Target, a bacterial PKD domain-containing protein: MHQSKKRSLSLCLVLLVLTVACRGNKPNDTTAATGVRVTDVTLGRGIGGDKQVTDRTDTFKPNDTIYASVATDGSAQSATLRARWTFEDGQVVDESTRPISANNRERTEFHISKPNGLPAGKYKLEVFLNDQSADTKNFDVR

Starting design, a 64-residue minibinder: QFAVASGFASEEDREFYLEYQELILRLGSRAHERYMQSPEGREAKRRSFAVLDEYFRRYREAAQ

Computed backbone of the complex, before any changes:
Amino acid sequence: MHQSKKRSLSLCLVLLVLTVACRGNKPNDTTAATGVRVTDVTLGRGIGGDKQVTDRTDTFKPNDTIYASVATDGSAQSATLRARWTFEDGQVVDESTRPISANNRERTEFHISKPNGLPAGKYKLEVFLNDQSADTKNFDVR
Amino acid sequence: QFAVASGFASEEDREFYLEYQELILRLGSRAHERYMQSPEGREAKRRSFAVLDEYFRRYREAAQ
Repeated sequence: MHQSKKRSLSLCLVLLVLTVACRGNKPNDTTAATGVRVTDVTLGRGIGGDKQVTDRTDTFKPNDTIYASVATDGSAQSATLRARWTFEDGQVVDESTRPISANNRERTEFHISKPNGLPAGKYKLEVFLNDQSADTKNFDVR
Repeated sequence: QFAVASGFASEEDREFYLEYQELILRLGSRAHERYMQSPEGREAKRRSFAVLDEYFRRYREAAQ
């Protein structure tokens, strides 16, 4: 007979979880199960209701509002995104943070603008996840 | 070394902006969020933006 007290209880619960998991249309991503990561950063002149950028570009005009859409995937107890926007000589134009839920796929929006226009030149957006650099995007204002 | 060329309107503005920038670059995200929600942090940000706006104005004039 089975000595089975722990095994039978735990295994039954595990099997039920596996059958529920079969309903997902999730891509088979074996690296994201226990943490959160940045999967995409895009820039554009607009932002949609789903927090994807519209009018995607890396070249802007001085009076544009410049949007960044940051995609994350995975789960964690807590996570914070940080966006740092810098101009040519390292001047921080703006910096902001957004706590995120870190529940599977999520998009977070950041943006910059200046009422009197951003000066023409080279810019950088650096995105941090939990204080570690996760991506950098270069763009121009012309 | 932050090699911002002579673009600031005064030495006082340059010193304030560089000190502010060093601070925000050193803070972790939770401390940064708390600082920016504080009255002190909001005022420092406001002043740094004013200093930077004048820097950008002077930068544009030098490019003409």

The site is a stretch of target strands, running roughly from T80 to T97, and the loops beside them. The binder meets it with three helices. Helix 1 hydrogen-bonds to the target backbone at G90 and V92, while the following loop and helix 2 reach target R82, D131 and their neighbours. Helix 3 lies across the target's hydrophobic F87, V93 and P119 and forms salt bridges with its D94 and K114.

Every structure and outcome here comes from a computer prediction, not from a measurement. Each round edits the working design, meaning the best one so far, and is compared with it.

## Round 1: Y17W + L27V + L52I

With Y17W + L27V + L52I, the modelled interface deteriorates. In the starting binder, Y17 on helix 1 hydrogen-bonds to the backbone of target V92, the backbone of loop residue L27 bonds to target R82, and L52 on helix 3 rests against target V93. The variant cannot be placed reliably on the target, and no single edit can be blamed. All three are dropped.

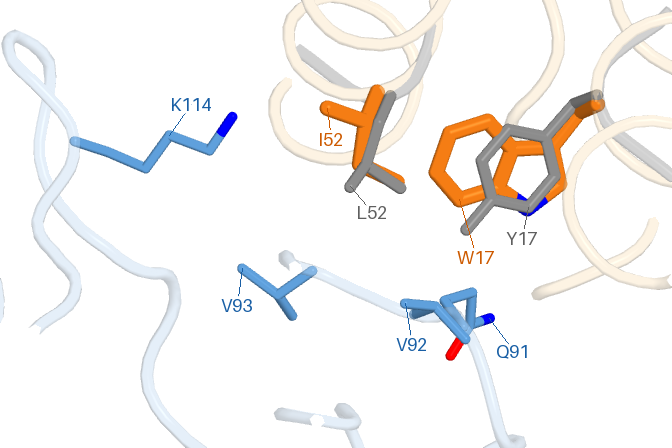
Y17W and L52I near target Q91, V92 and V93, with old side chains in gray, new ones in orange and target residues in blue. Here and below, any dashes link polar atoms that lie close in one sampled model; the description keeps to bonds found in a majority of the models.

## Round 2: S29N

S29N makes the modelled interface worse. Binder S29, on helix 2, touches target T80 and hydrogen-bonds to target D131 through both its side chain and its backbone. Asparagine is also polar, but its longer amide may not reproduce the geometry of a short hydroxyl. That is an inference, since the variant's position is uncertain. Serine stays.

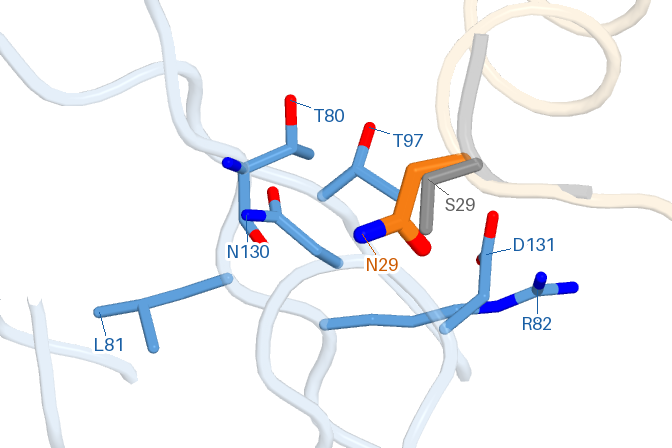
S29N with target T80, R82, N130 and D131.

## Round 3: L52H

The modelled interface deteriorates sharply with L52H. The edit swaps the leucine lying against target V93 for a polar ring, probably a poor partner for valine's methyl groups. No dependable binding arrangement emerges, and leucine is kept.

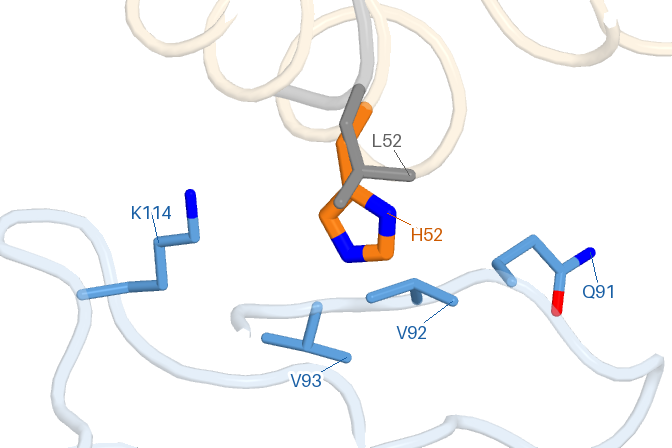
L52H beside target Q91, V93 and K114.

## Round 4: F2Y

F2Y leaves the modelled interface essentially unchanged. Position 2 is in a loop at the binder's N-terminus, where neither residue keeps in contact with the target, so the added hydroxyl has no partner there. The edit is not adopted.

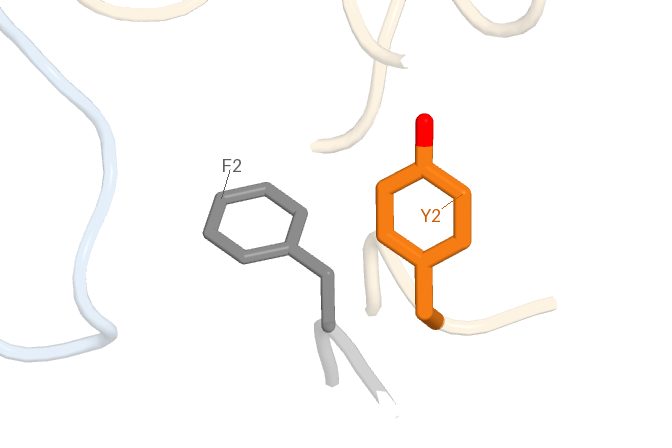
F2Y, with no target residue near enough to be drawn.

## Round 5: L27P

L27P brings a steep decline in the modelled interface. Binder L27 sits between helices 1 and 2, and its backbone hydrogen-bonds to target R82. Proline restricts the backbone and removes its NH, so it could distort this loop, though the prediction is too unsure to show how. The working design keeps L27.

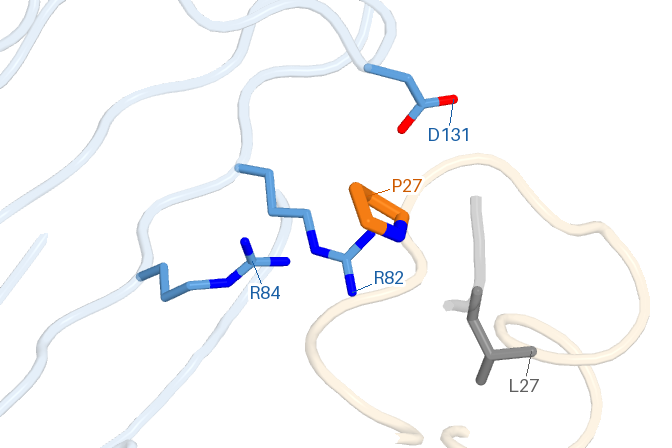
L27P near target R82, R84 and D131.

## Round 6: R60M

With R60M, the modelled interface improves. Near the end of binder helix 3, arginine hydrogen-bonds to the backbone of target G117. Methionine gives up that bond and settles against target P119, which binder F56 already touches.

A hydrogen bond at an exposed edge competes with water and may be worth little. Covering more of a nonpolar proline ring with a flexible, nonpolar side chain seems the better trade. R60M joins the working design.

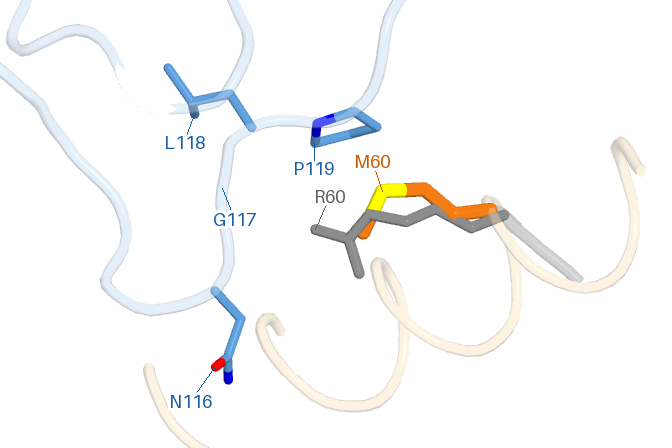
R60M beside the target loop containing G117 and P119.

## Round 7: L52E

L52E leaves the modelled interface much worse. In the working design, binder L52 contacts target Q91 and V93. Glutamate still reaches V93 and even forms a salt bridge with target K114, but it loses Q91. Binder Y55 also stops packing against Q91, and binder Y17 loses its bond to the V92 backbone.

The salt bridge apparently cannot pay for putting a charge on a hydrophobic patch and disturbing nearby contacts. The edit is discarded.

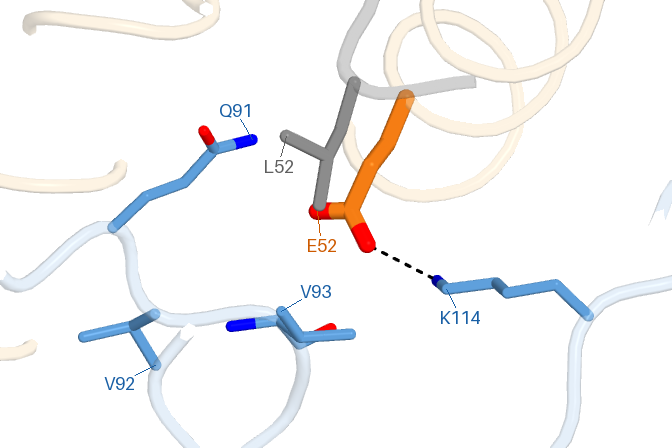
L52E with target Q91, V93 and K114.

## Round 8: Y17F

The modelled interface improves with Y17F. Removing the hydroxyl from this helix 1 residue ends its hydrogen bond to the backbone of target V92, and the ring now lies against target Q91. The hydroxyl may have cost more to pull out of water than its bond returned, or the ring may simply sit better without it. Y17F is carried forward alongside R60M.

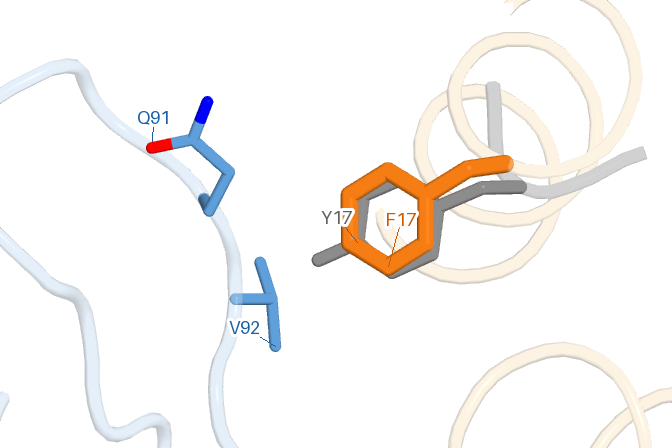
Y17F next to target Q91 and V92.

## Round 9: L27G

Under L27G, the modelled interface deteriorates severely. Glycine has the backbone atoms needed to bond to target R82, yet it makes no lasting contact. Binder S29 loses its bonds to target D131, and binder Q21 loses its bond to the G90 backbone. Binder I24 gains a backbone bond to target R84 and L25 touches target V92, but binder E33 ends up near the like-charged D131.

This rearrangement suggests that the leucine side chain holds the loop in shape, even though its listed partner is reached through the backbone. L27 remains.

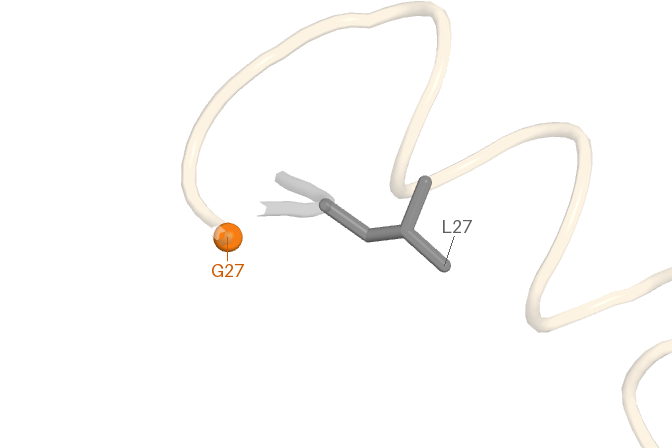
L27G, with no target residue within drawing distance.

## Round 10: H32Y

H32Y makes no real difference to the modelled interface. On helix 2 of the working design, histidine lies against target E95 and T97. Tyrosine keeps those contacts, extends to target R82 and hydrogen-bonds to the E95 backbone. The contacts do not explain why this brings no gain, and histidine stays.

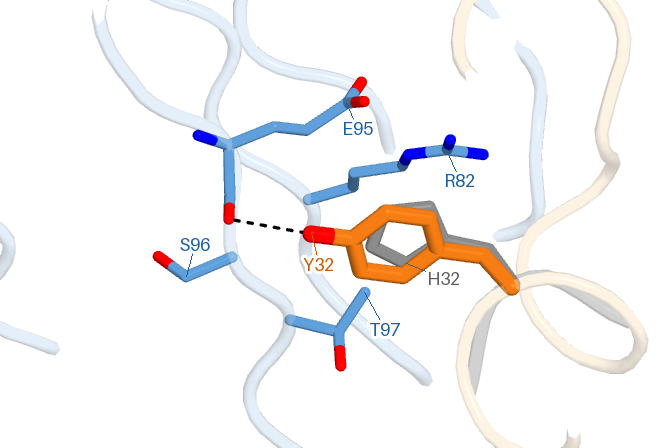
H32Y with target R82, E95 and T97.

## Round 11: F17A

F17A causes a large deterioration in the modelled interface. Binder F17 rests on target Q91, whereas alanine is too short to stay in touch with the target. Together with round 8, this suggests that the ring is the useful part of the original tyrosine. F17 is retained.

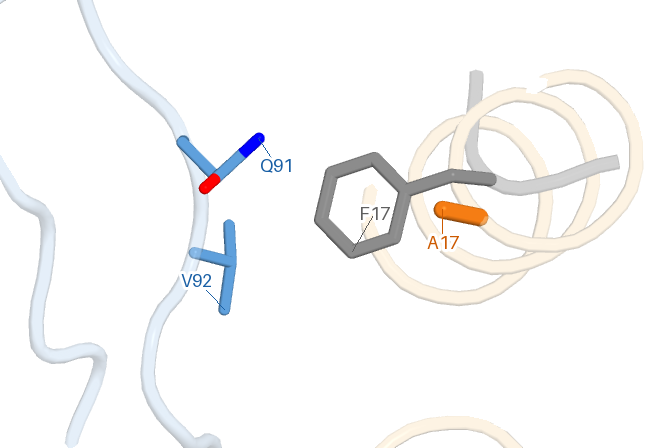
F17A near target Q91 and V92.

## Round 12: L27Q + D53E + F56Y

The modelled interface is far poorer with L27Q + D53E + F56Y. Glutamine makes the binder's loop residue polar, glutamate lengthens the side chain that pairs with target K114, and tyrosine adds a hydroxyl to the ring lying on target F87 and P119. No reliable complex is predicted. Earlier rounds make position 27 a suspect, but the three effects cannot be separated, and none of the edits is kept.

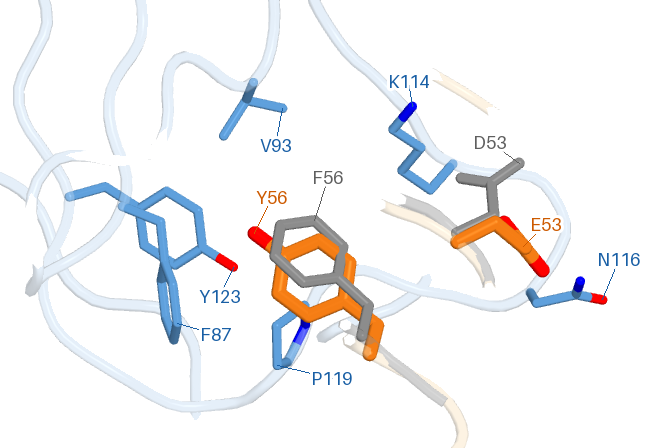
F56Y and D53E with target F87, V93, K114 and P119.

## Round 13: G28V

With G28V, the modelled interface worsens greatly. Binder G28, in the loop before helix 2, only grazes target R82 and D131. Glycine can adopt backbone angles that branched valine strongly disfavors, and it takes up very little room. Either property could matter, but the variant's placement is too uncertain to tell. Glycine stays.

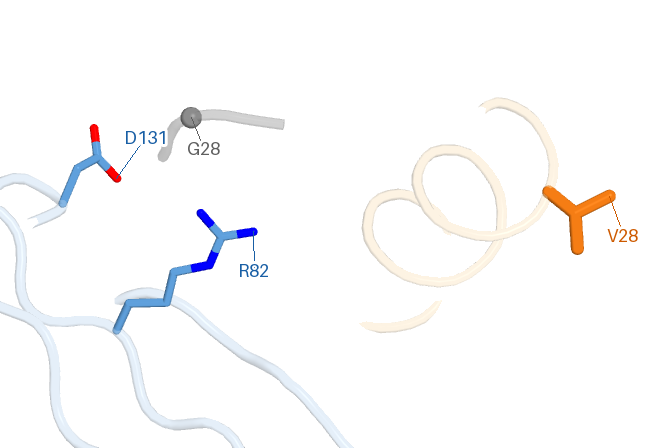
G28V beside target R82 and D131.

## Round 14: L27D

L27D sends the modelled interface sharply downhill. An aspartate near target R82 might seem a natural salt bridge, but binder L27 meets that arginine through its backbone, and the variant finds no convincing position on the target. Proline, glycine and aspartate differ greatly, so their shared result points to the loss of leucine, probably as a support for the loop. The edit is rejected.

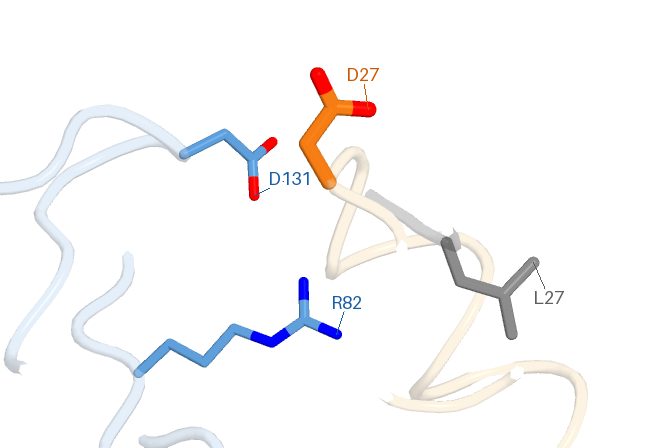
L27D near target R82 and D131.

## Round 15: L25T + S29T + H32Y

With L25T + S29T + H32Y, the modelled interface improves. On binder helix 1, T25 touches target R84 as leucine did. On helix 2, T29 preserves serine's contacts with target T80 and D131 and adds hydrogen bonds to R82 and the N130 backbone. Y32 again adds contact with target R82 and a bond to the E95 backbone.

Threonine keeps a short hydroxyl at position 29, and its methyl group may help orient it. H32Y was neutral alone, so the gain probably involves one or both threonines, possibly together with the tyrosine. Neither threonine is tested by itself. All three edits enter the working design.

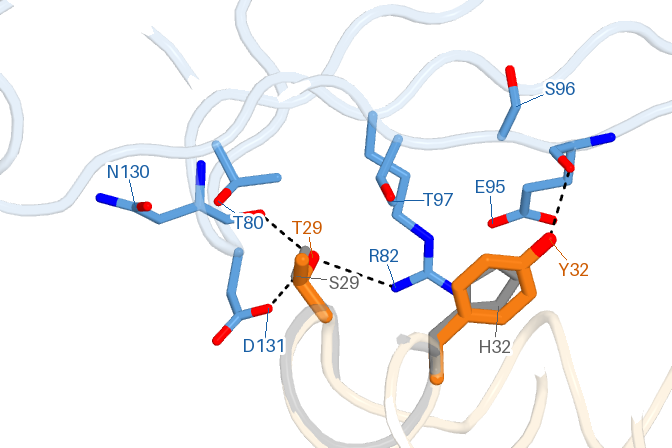
S29T and H32Y with target T80, R82, E95, T97, N130 and D131.

## Round 16: L52F

The modelled interface deteriorates heavily with L52F. Where binder L52 touches target V93, phenylalanine also reaches F87, Q91 and P119. Binder I24 and F49 gain contacts with target V92 and V93, respectively. However, binder Q21 loses its bond to the G90 backbone, and T29 loses those to R82 and the N130 backbone.

The larger ring seems to shift the binder, adding local packing at the cost of hydrogen bonds elsewhere. Being hydrophobic is evidently not enough at this position, and leucine is kept.

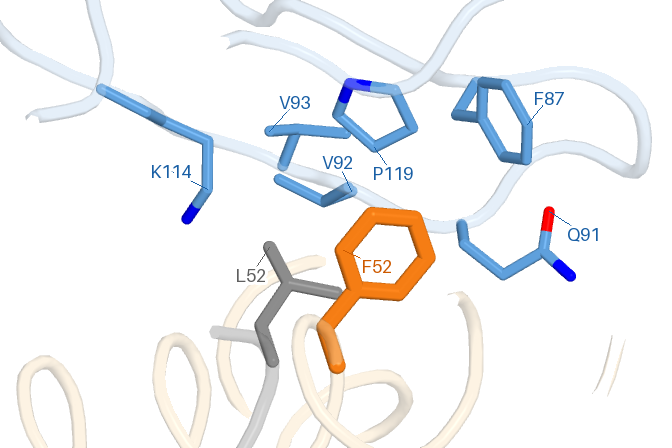
L52F among target F87, Q91, V93 and P119.

## Round 17: T29D

T29D makes the modelled interface far worse. Binder T29 touches target T80 and hydrogen-bonds to R82, N130 and D131. Aspartate's carboxylate cannot donate a hydrogen bond as the hydroxyl does, and it would put a negative charge beside D131. The variant has no trustworthy placement, but the result fits round 2 in suggesting a need for a small hydroxyl side chain. T29 stays.

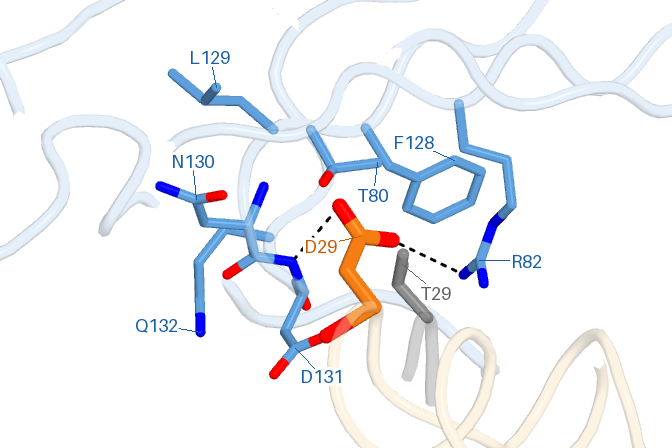
T29D with target T80, R82, N130 and D131.

## What this target wants

The best design comes from round 15 and carries Y17F + L25T + S29T + H32Y + R60M. Its modelled interface is much better than the starting one and is predicted with confidence.

Final sequence: QFAVASGFASEEDREFFLEYQELITRLGTRAYERYMQSPEGREAKRRSFAVLDEYFRRYMEAAQ

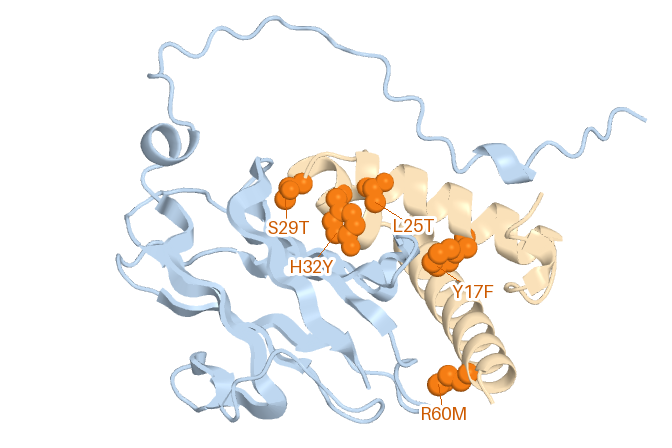
The final complex, with the target in pale blue, the binder in pale orange and the side chains that differ from the start as orange spheres.

Along binder helix 3, the predictions favor well-fitted nonpolar side chains over the target's F87, V93 and P119. Position 52 does best as leucine, with histidine, glutamate and phenylalanine all far worse, and methionine beats arginine at 60. F56 and Y59 cover the same patch, while K45 and D53 pair with target D94 and K114, though none of these four is tested alone.

On helix 1, the predictions favor phenylalanine at 17, against target Q91, over either tyrosine or alanine. Binder Q21, never edited, hydrogen-bonds to the target backbone at G90 and V92.

Around target R82 and D131, they favor leucine at 27, glycine at 28 and a small hydroxyl side chain at 29, with T29 accompanied by T25 and Y32 in the best design. The changes to avoid are those that replace the loop's leucine or glycine, put an amide or acid at 29, or add contacts in one spot while disturbing the hydrogen bonds across the rest of the site.